# Substitutions in a nanobody designed against a TRAM domain-containing protein

Target, a TRAM domain-containing protein from Sphingomonadaceae: MDERLKTLQAQIIADQLAFNQATVGKRTRVLIEKPGRKPGQLVGKSPWLQSVHVYADGARIGDMIDVDIVSAGPNSLAGELTTRKEAA

Starting nanobody, numbered sequentially along the chain: QVQLQESGGGLVQAGGSLRLSCAASERISDRYTMGWFRQGPGKEREFAAAIRWSGGRTYYADSVKGRFTISRDNDKNTVYLQMNSLKPDDTAVYYCAAGQILAAIYATDEDFYAYWGQGTQVTVSS

The two are predicted to dock like this:
């Protein structure tokens, strides 16, 4: 029983990581929910409920912002604010 | 899926040098950053050095800058940490880590490293 639980948990973690990694390089909308651990950092959710960390001085809790995903860990994504229109 | 194996740790006198190696089980993608973190006795794990696999850009904690050099060998899927001028305060378990980290500001944050080695002990005696 314990070995089967560990195997299932490992598969779930691997699947979540793969999903997060597949998001790197994409742009997504992020609903800002709370401050992050570092100064100027905010944390929000993608439409797929992934946690997204971003430095977004000037954004507020409740804002929906566009974020380019540039890093992925097992439990979260990290992003950058998109540049203005001429970068799109 | 990536497995990391550190080697090269050991006991060394203060002022001495060690070279750590970390071999990856698979080819490392251009989207990856490889890092070294360390945990001293009674301390939290802290960032030491990282190298972007593509382009080879390096980053160092202030505490090791000038003494440690991170490098990579693409053909061997291996990252190295050359540690010179070692001090007793460098005593720690050193962990190799890998993560998809495309922006430098996140390279010092262990939360974005998905794969970790078992660690190798470095002990610096006075």
């Amino acid at each position: 029983m314990d070995e089967r639980l560990k195997t299932l948990q490992a598969q779930i973690i691997a699947d979540q990581l793969a999903f997060n990694q597949a998001t790197v390089g994409k742009r997504t909308r992020v609903l800002i929910e709370k401050p992050g651990r570092k100064p100027g950092q905010l944390v929000g959710k993608s439409p797929w409920l992934q946690s997204v960390h971003v430095y977004a001085d000037g954004a507020r809790i409740g804002d929906m912002i566009d974020v380019d995903i540039v890093s992925a860990g097992p439990n979260s994504l990290a992003g950058e604010l998109t540049t203005r229109k001429e970068a799109a | 899926q990536v497995q990391l194996q550190e080697s090269g740790g050991g006991l060394v006198q203060a002022g001495g040098s060690l070279r750590l190696s970390c071999a990856a089980s698979e080819r490392i993608s251009d989207r990856y950053t490889m890092g070294w973190f360390r945990q001293g006795p009674g301390k939290e794990r802290e960032f030491a050095a990282a190298i972007r696999w593509s382009g080879g850009r390096t980053y160092y904690a202030d505490s090791v800058k000038g003494r440690f050099t991170i490098s990579r060998d693409n053909d061997k899927n291996t990252v190295y940490l050359q540690m010179n001028s070692l001090k007793p305060d460098d005593t720690a378990v050193y962990y190799c880590a890998a993560g998809q980290i495309l922006a430098a500001i996140y390279a010092t944050d262990e939360d974005f490293y998905a794969y970790w080695g078992q660690g190798t002990q470095v002990t610096v005696s006075s």

All structures and binding outcomes described here are computed predictions, and none was measured in an assay.

(1) D111E was predicted to favor binding relative to the starting design. In the binder's CDR3, D111 had formed a salt bridge with target R37. The longer glutamate instead hydrogen-bonded to target H53 and S76, while binder D109 gained a salt bridge with target K38. The extra reach probably suited this rearranged polar network. The candidate became the running best.

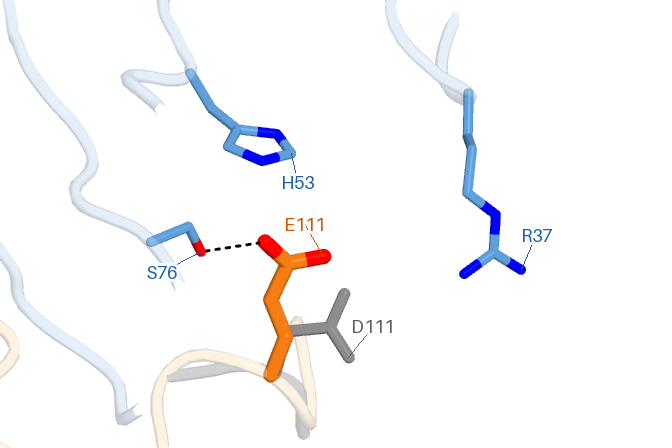
D111E near target R37, H53 and S76, with the old side chain in gray, the new one in orange and target residues in blue. The close-ups each come from a single predicted structure, whose polar contacts are dashed; the text counts only contacts that most of the models share.

(2) The I105F/Y106Q candidate was predicted to bind far worse and was discarded. Both original CDR3 residues had packed against target Y55, and Y106 also contacted target V70 and A78 and hydrogen-bonded to the backbone of H53 and G79. No reliable binding geometry emerged. Added bulk at 105 or loss of the ring at 106 could have been responsible.

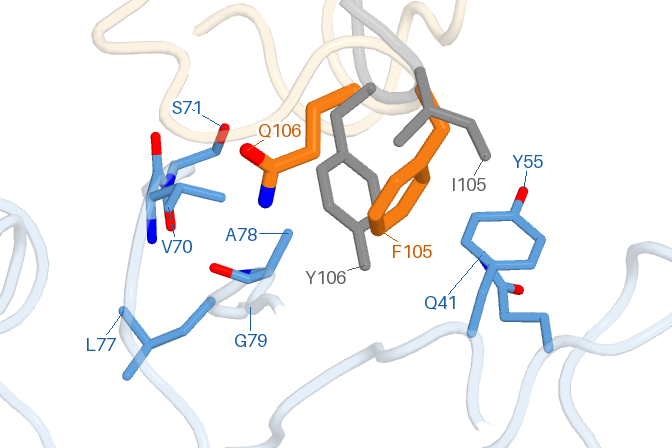
I105F/Y106Q laid onto the earlier design's pose, near target Y55, V70, A78 and G79.

(3) A103S left predicted affinity about the same. Serine preserved this CDR3 position's packing against target V70 and added a hydrogen bond to target E80. An exposed hydrogen bond may do little more than replace bonds to water. The running best was unchanged.

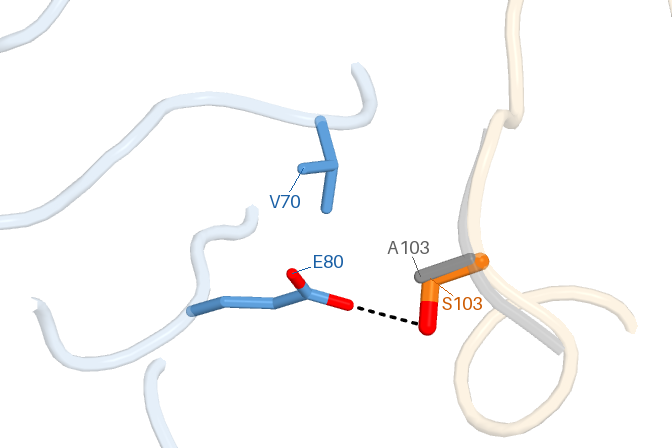
A103S beside target V70 and E80.

(4) F112N produced far weaker predicted binding and was not retained. The CDR3 phenylalanine had rested on target strand residues H53, S76, L77 and A78. With a small polar amide in its place, the complex could not be modelled with confidence, suggesting that the ring served as an anchor.

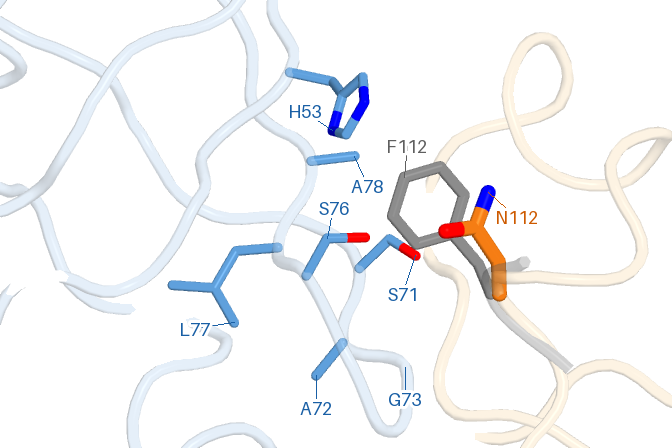
F112N near target H53, S76, L77 and A78.

(5) Y32F/F112N was strongly unfavorable for predicted binding and was dropped. In CDR1, Y32 had grazed target Q21, whereas F32 made no stable contact. N112 only brushed target S71, A72, G73 and A78. Binder L102, Y106 and E111 lost hydrogen bonds to target S71, H53 and S76, respectively, although binder Y115 gained one to Q21. Because F112N alone had caused a large decline, the effect of Y32F remained unknown.

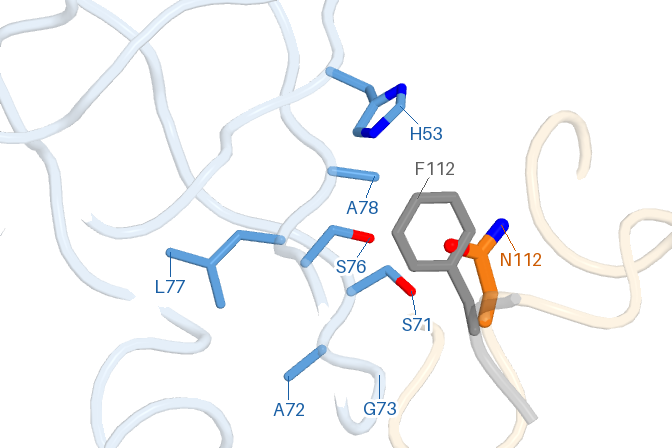
F112N near target S71, A72, G73 and A78.

(6) The F112I candidate was expected to bind far less well and was rejected. The packing on target H53, S76, L77 and A78 gave way to an uncertain placement of the binder. Hydrophobicity alone therefore seemed insufficient, and the site probably favored a broad, flat ring over a branched side chain.

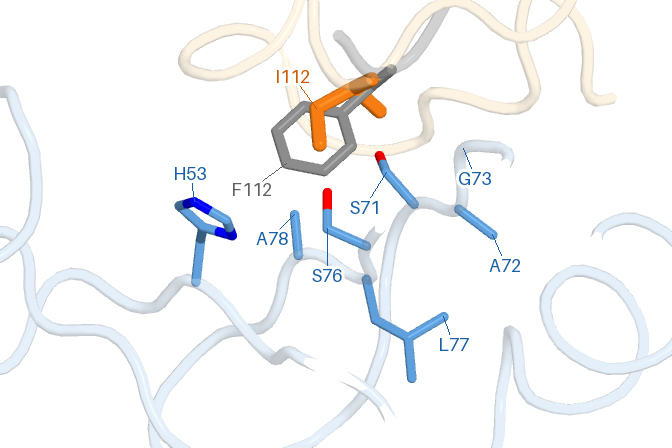
F112I near target H53, S76, L77 and A78.

(7) I101Q/F112N greatly weakened predicted affinity and was set aside. The pair replaced nonpolar CDR3 residues with amides, one where I101 had packed on target S71 and the other at the presumed aromatic anchor. No dependable complex was obtained. F112N could account for this by itself, leaving I101Q unresolved.

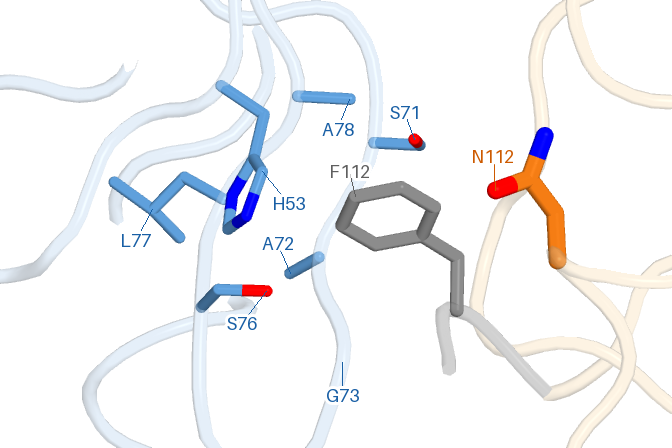
F112N with target H53, S76, L77, A78 and neighboring residues.

(8) Q100H/Y106D gave much weaker modelled binding and was not carried forward. In CDR3, Q100 had packed against target helix residue Q21 and formed a backbone-to-backbone hydrogen bond with target A72. The candidate had no well-defined binding mode. A short, charged aspartate was plausibly a poor replacement for Y106 over target Y55, V70 and A78, but the histidine may also have contributed.

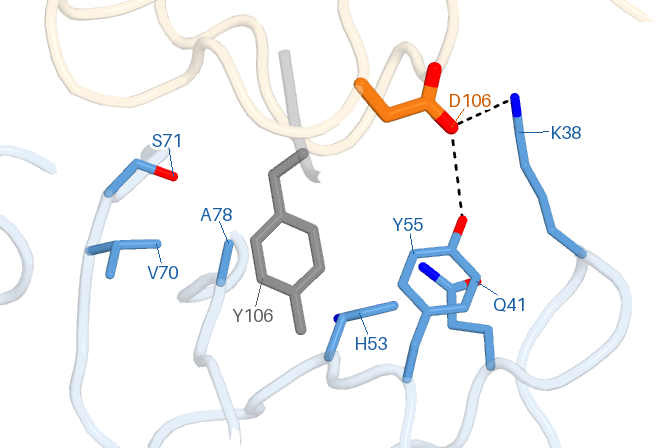
Y106D near target H53, Y55, V70 and A78.

(9) Q100V/D109Q was favorable for predicted binding. V100 kept the contacts with target Q21 and A72 and added packing against target V24, a suitable partner for a compact nonpolar side chain. At CDR3 position 109, the salt bridge to target K38 was replaced by packing on that lysine and a hydrogen bond to target Y55. Binder Y106 gained contact with target S71, while binder E111 lost its bond to target S76. The gain could not be assigned to either substitution, and both entered the running best.

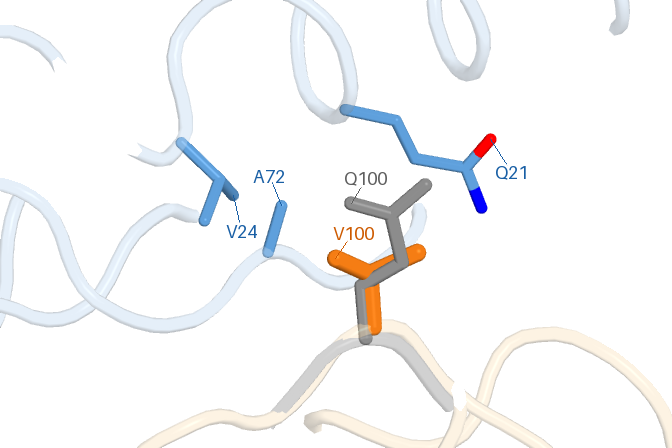
Q100V beside target Q21, V24 and A72.

(10) The Y32P/V100I candidate was predicted to bind far worse and was discarded. I100 retained valine's contacts, while P32 lacked tyrosine's marginal contact with target Q21. Neighboring binder R31 lost its hydrogen bonds to the backbone of target Q21 and V24, and binder Y115 gained one to Q21. Proline may have distorted CDR1, although crowding by isoleucine was not excluded.

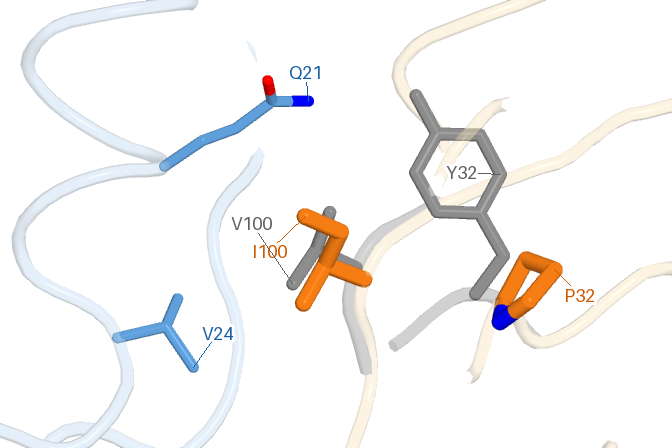
Y32P/V100I near target Q21 and V24.

(11) I101L sharply reduced predicted affinity and was not retained. Isoleucine had packed on target S71, but its isomer yielded no trustworthy pose. That modest contact did not explain so large an effect. Branching close to the backbone may have helped shape CDR3, whose residues 100 and 102 paired with the target backbone on either side.

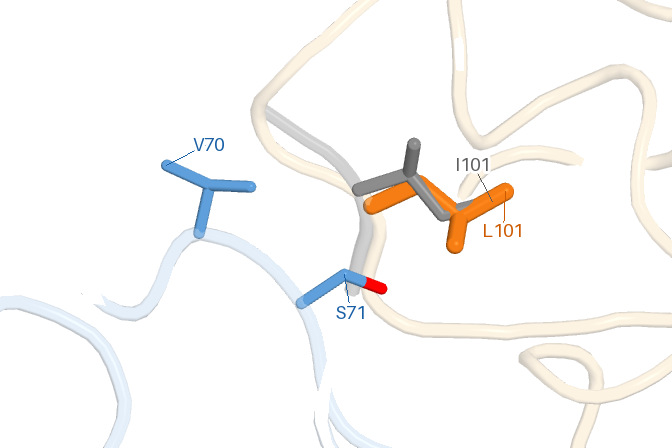
I101L beside target V70 and S71.

(12) V100T produced far weaker computed binding and was rejected. Valine had packed on target Q21 and V24 and bonded through its backbone to A72, whereas the threonine candidate could not be placed reliably. The two side chains are similar in shape, so a hydroxyl at the packing surface was the likely cause. The earlier glutamine may have been tolerated because its polar group lay farther out.

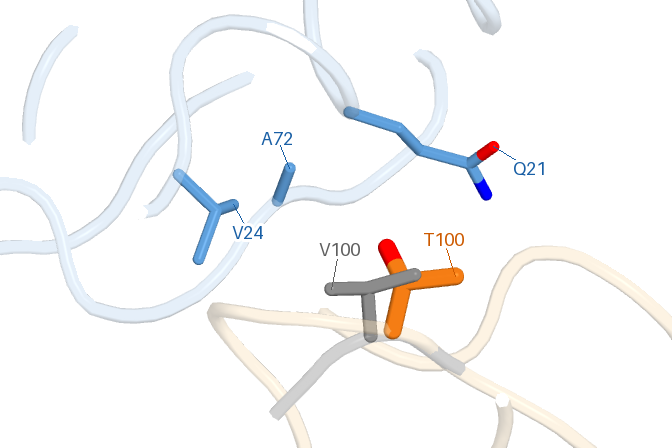
V100T laid onto the earlier design's pose, near target Q21, V24 and A72.

(13) Y106F was unfavorable for predicted binding and was dropped. Phenylalanine still packed on target Y55, V70 and A78, but lost the contact with S71 and the hydrogen bond to the G79 backbone. The tyrosine hydroxyl thus appeared to contribute beyond what the ring supplied.

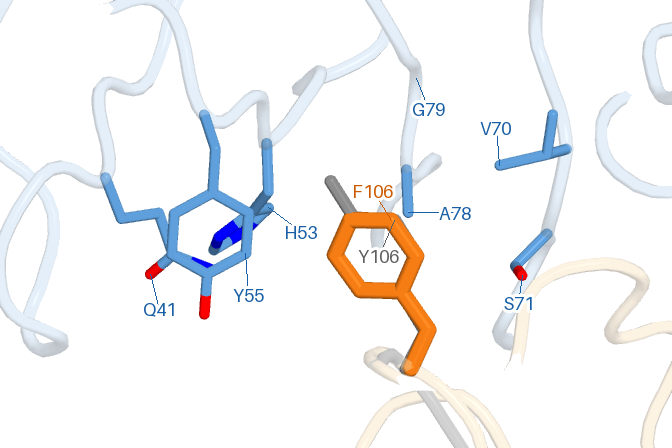
Y106F near target Y55, V70, S71, A78 and G79.

(14) The Q109W candidate was expected to bind less well and was set aside. Tryptophan spread across target R37, K38, Q41 and H53 but lacked glutamine's hydrogen bond to Y55. Binder F112 also lost contact with target H53 and gained contact with S71 and A72. The wider coverage apparently did not compensate for the lost bond and the altered seating of the anchor.

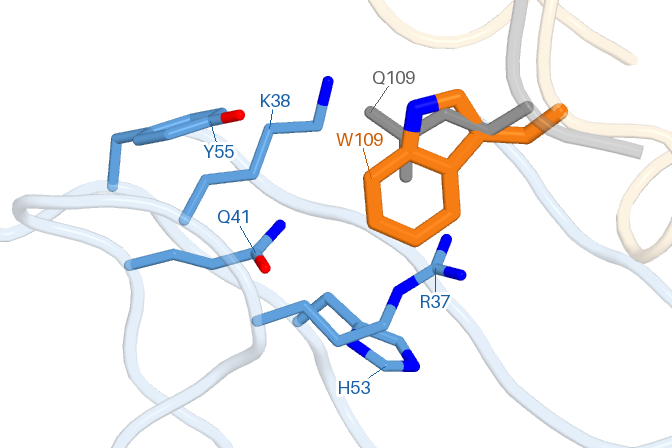
Q109W near target R37, K38, Q41, H53 and Y55.

(15) A103S/T108D improved predicted affinity and became the running best. S103 again packed on target V70 and hydrogen-bonded to E80, while CDR3 position 108 had no persistent target contact before or after. Binder R31 lost its bond to the target V24 backbone, and binder L102 and Y106 lost their interactions with target S71. These contacts did not account for the gain. A103S had been neutral in an earlier background, so an indirect effect of D108 was possible but not isolated.

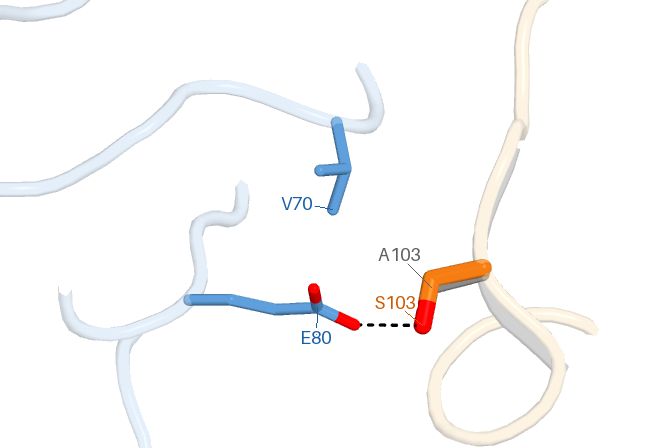
A103S beside target V70 and E80.

(16) Y106H resulted in weaker predicted binding and was not retained. Tyrosine had packed on target Y55, V70, A78 and G79 and hydrogen-bonded to the backbone of H53 and G79. Histidine kept only the contact with A78. Although aromatic and able to form hydrogen bonds, it was probably too short to span the site.

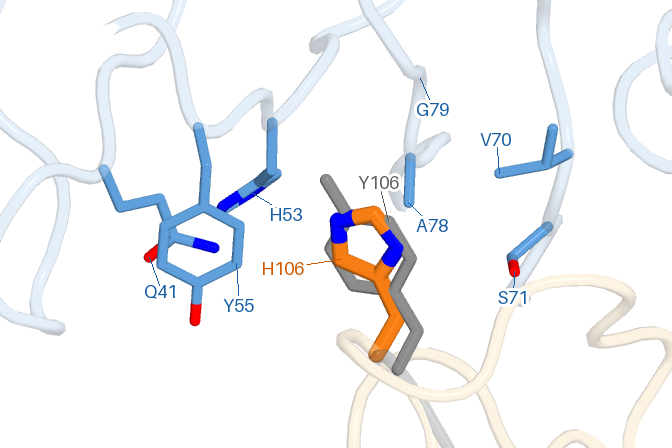
Y106H near target H53, Y55, V70, A78 and G79.

The best design overall was candidate 15, carrying Q100V/A103S/T108D/D109Q/D111E. It was predicted to bind far better than the starting nanobody, with moderate confidence in the modelled interface.

Final sequence: QVQLQESGGGLVQAGGSLRLSCAASERISDRYTMGWFRQGPGKEREFAAAIRWSGGRTYYADSVKGRFTISRDNDKNTVYLQMNSLKPDDTAVYYCAAGVILSAIYADQEEFYAYWGQGTQVTVSS

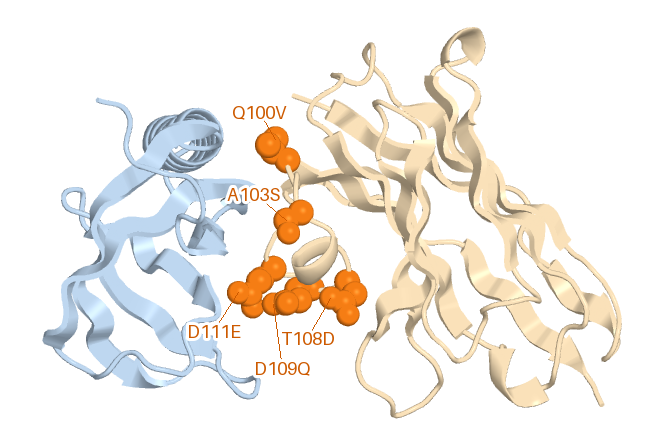
The final complex, with the target in pale blue, the binder in pale orange and side chains that differ from the start as orange spheres.

Against this target, the predictions favored an interface carried by CDR3, with two aromatic anchors on the target's strands: F112 over H53 and S76–A78, and Y106 over Y55, V70 and A78, its hydroxyl available to bond with the target backbone. Binder V100 and L102 supplied nonpolar packing around target V24 and backbone pairing with A72 and V70, with the β-branched I101 between them on target S71. Binder I105 covered target Y55, A114 and Y115 rested on target L17, and R31 in CDR1 bonded to the backbone of target Q21.

At the polar positions, the predictions favored glutamate at 111 reaching target H53 and, as parts of paired substitutions, glutamine at 109 bonding to target Y55, serine at 103 beside target E80 and aspartate at 108. They disfavored asparagine or isoleucine at 112, phenylalanine or histidine at 106, tryptophan at 109, and even the conservative changes to threonine at 100 and leucine at 101. Precise side-chain shape and well-placed polar groups appeared to matter more than added contact area.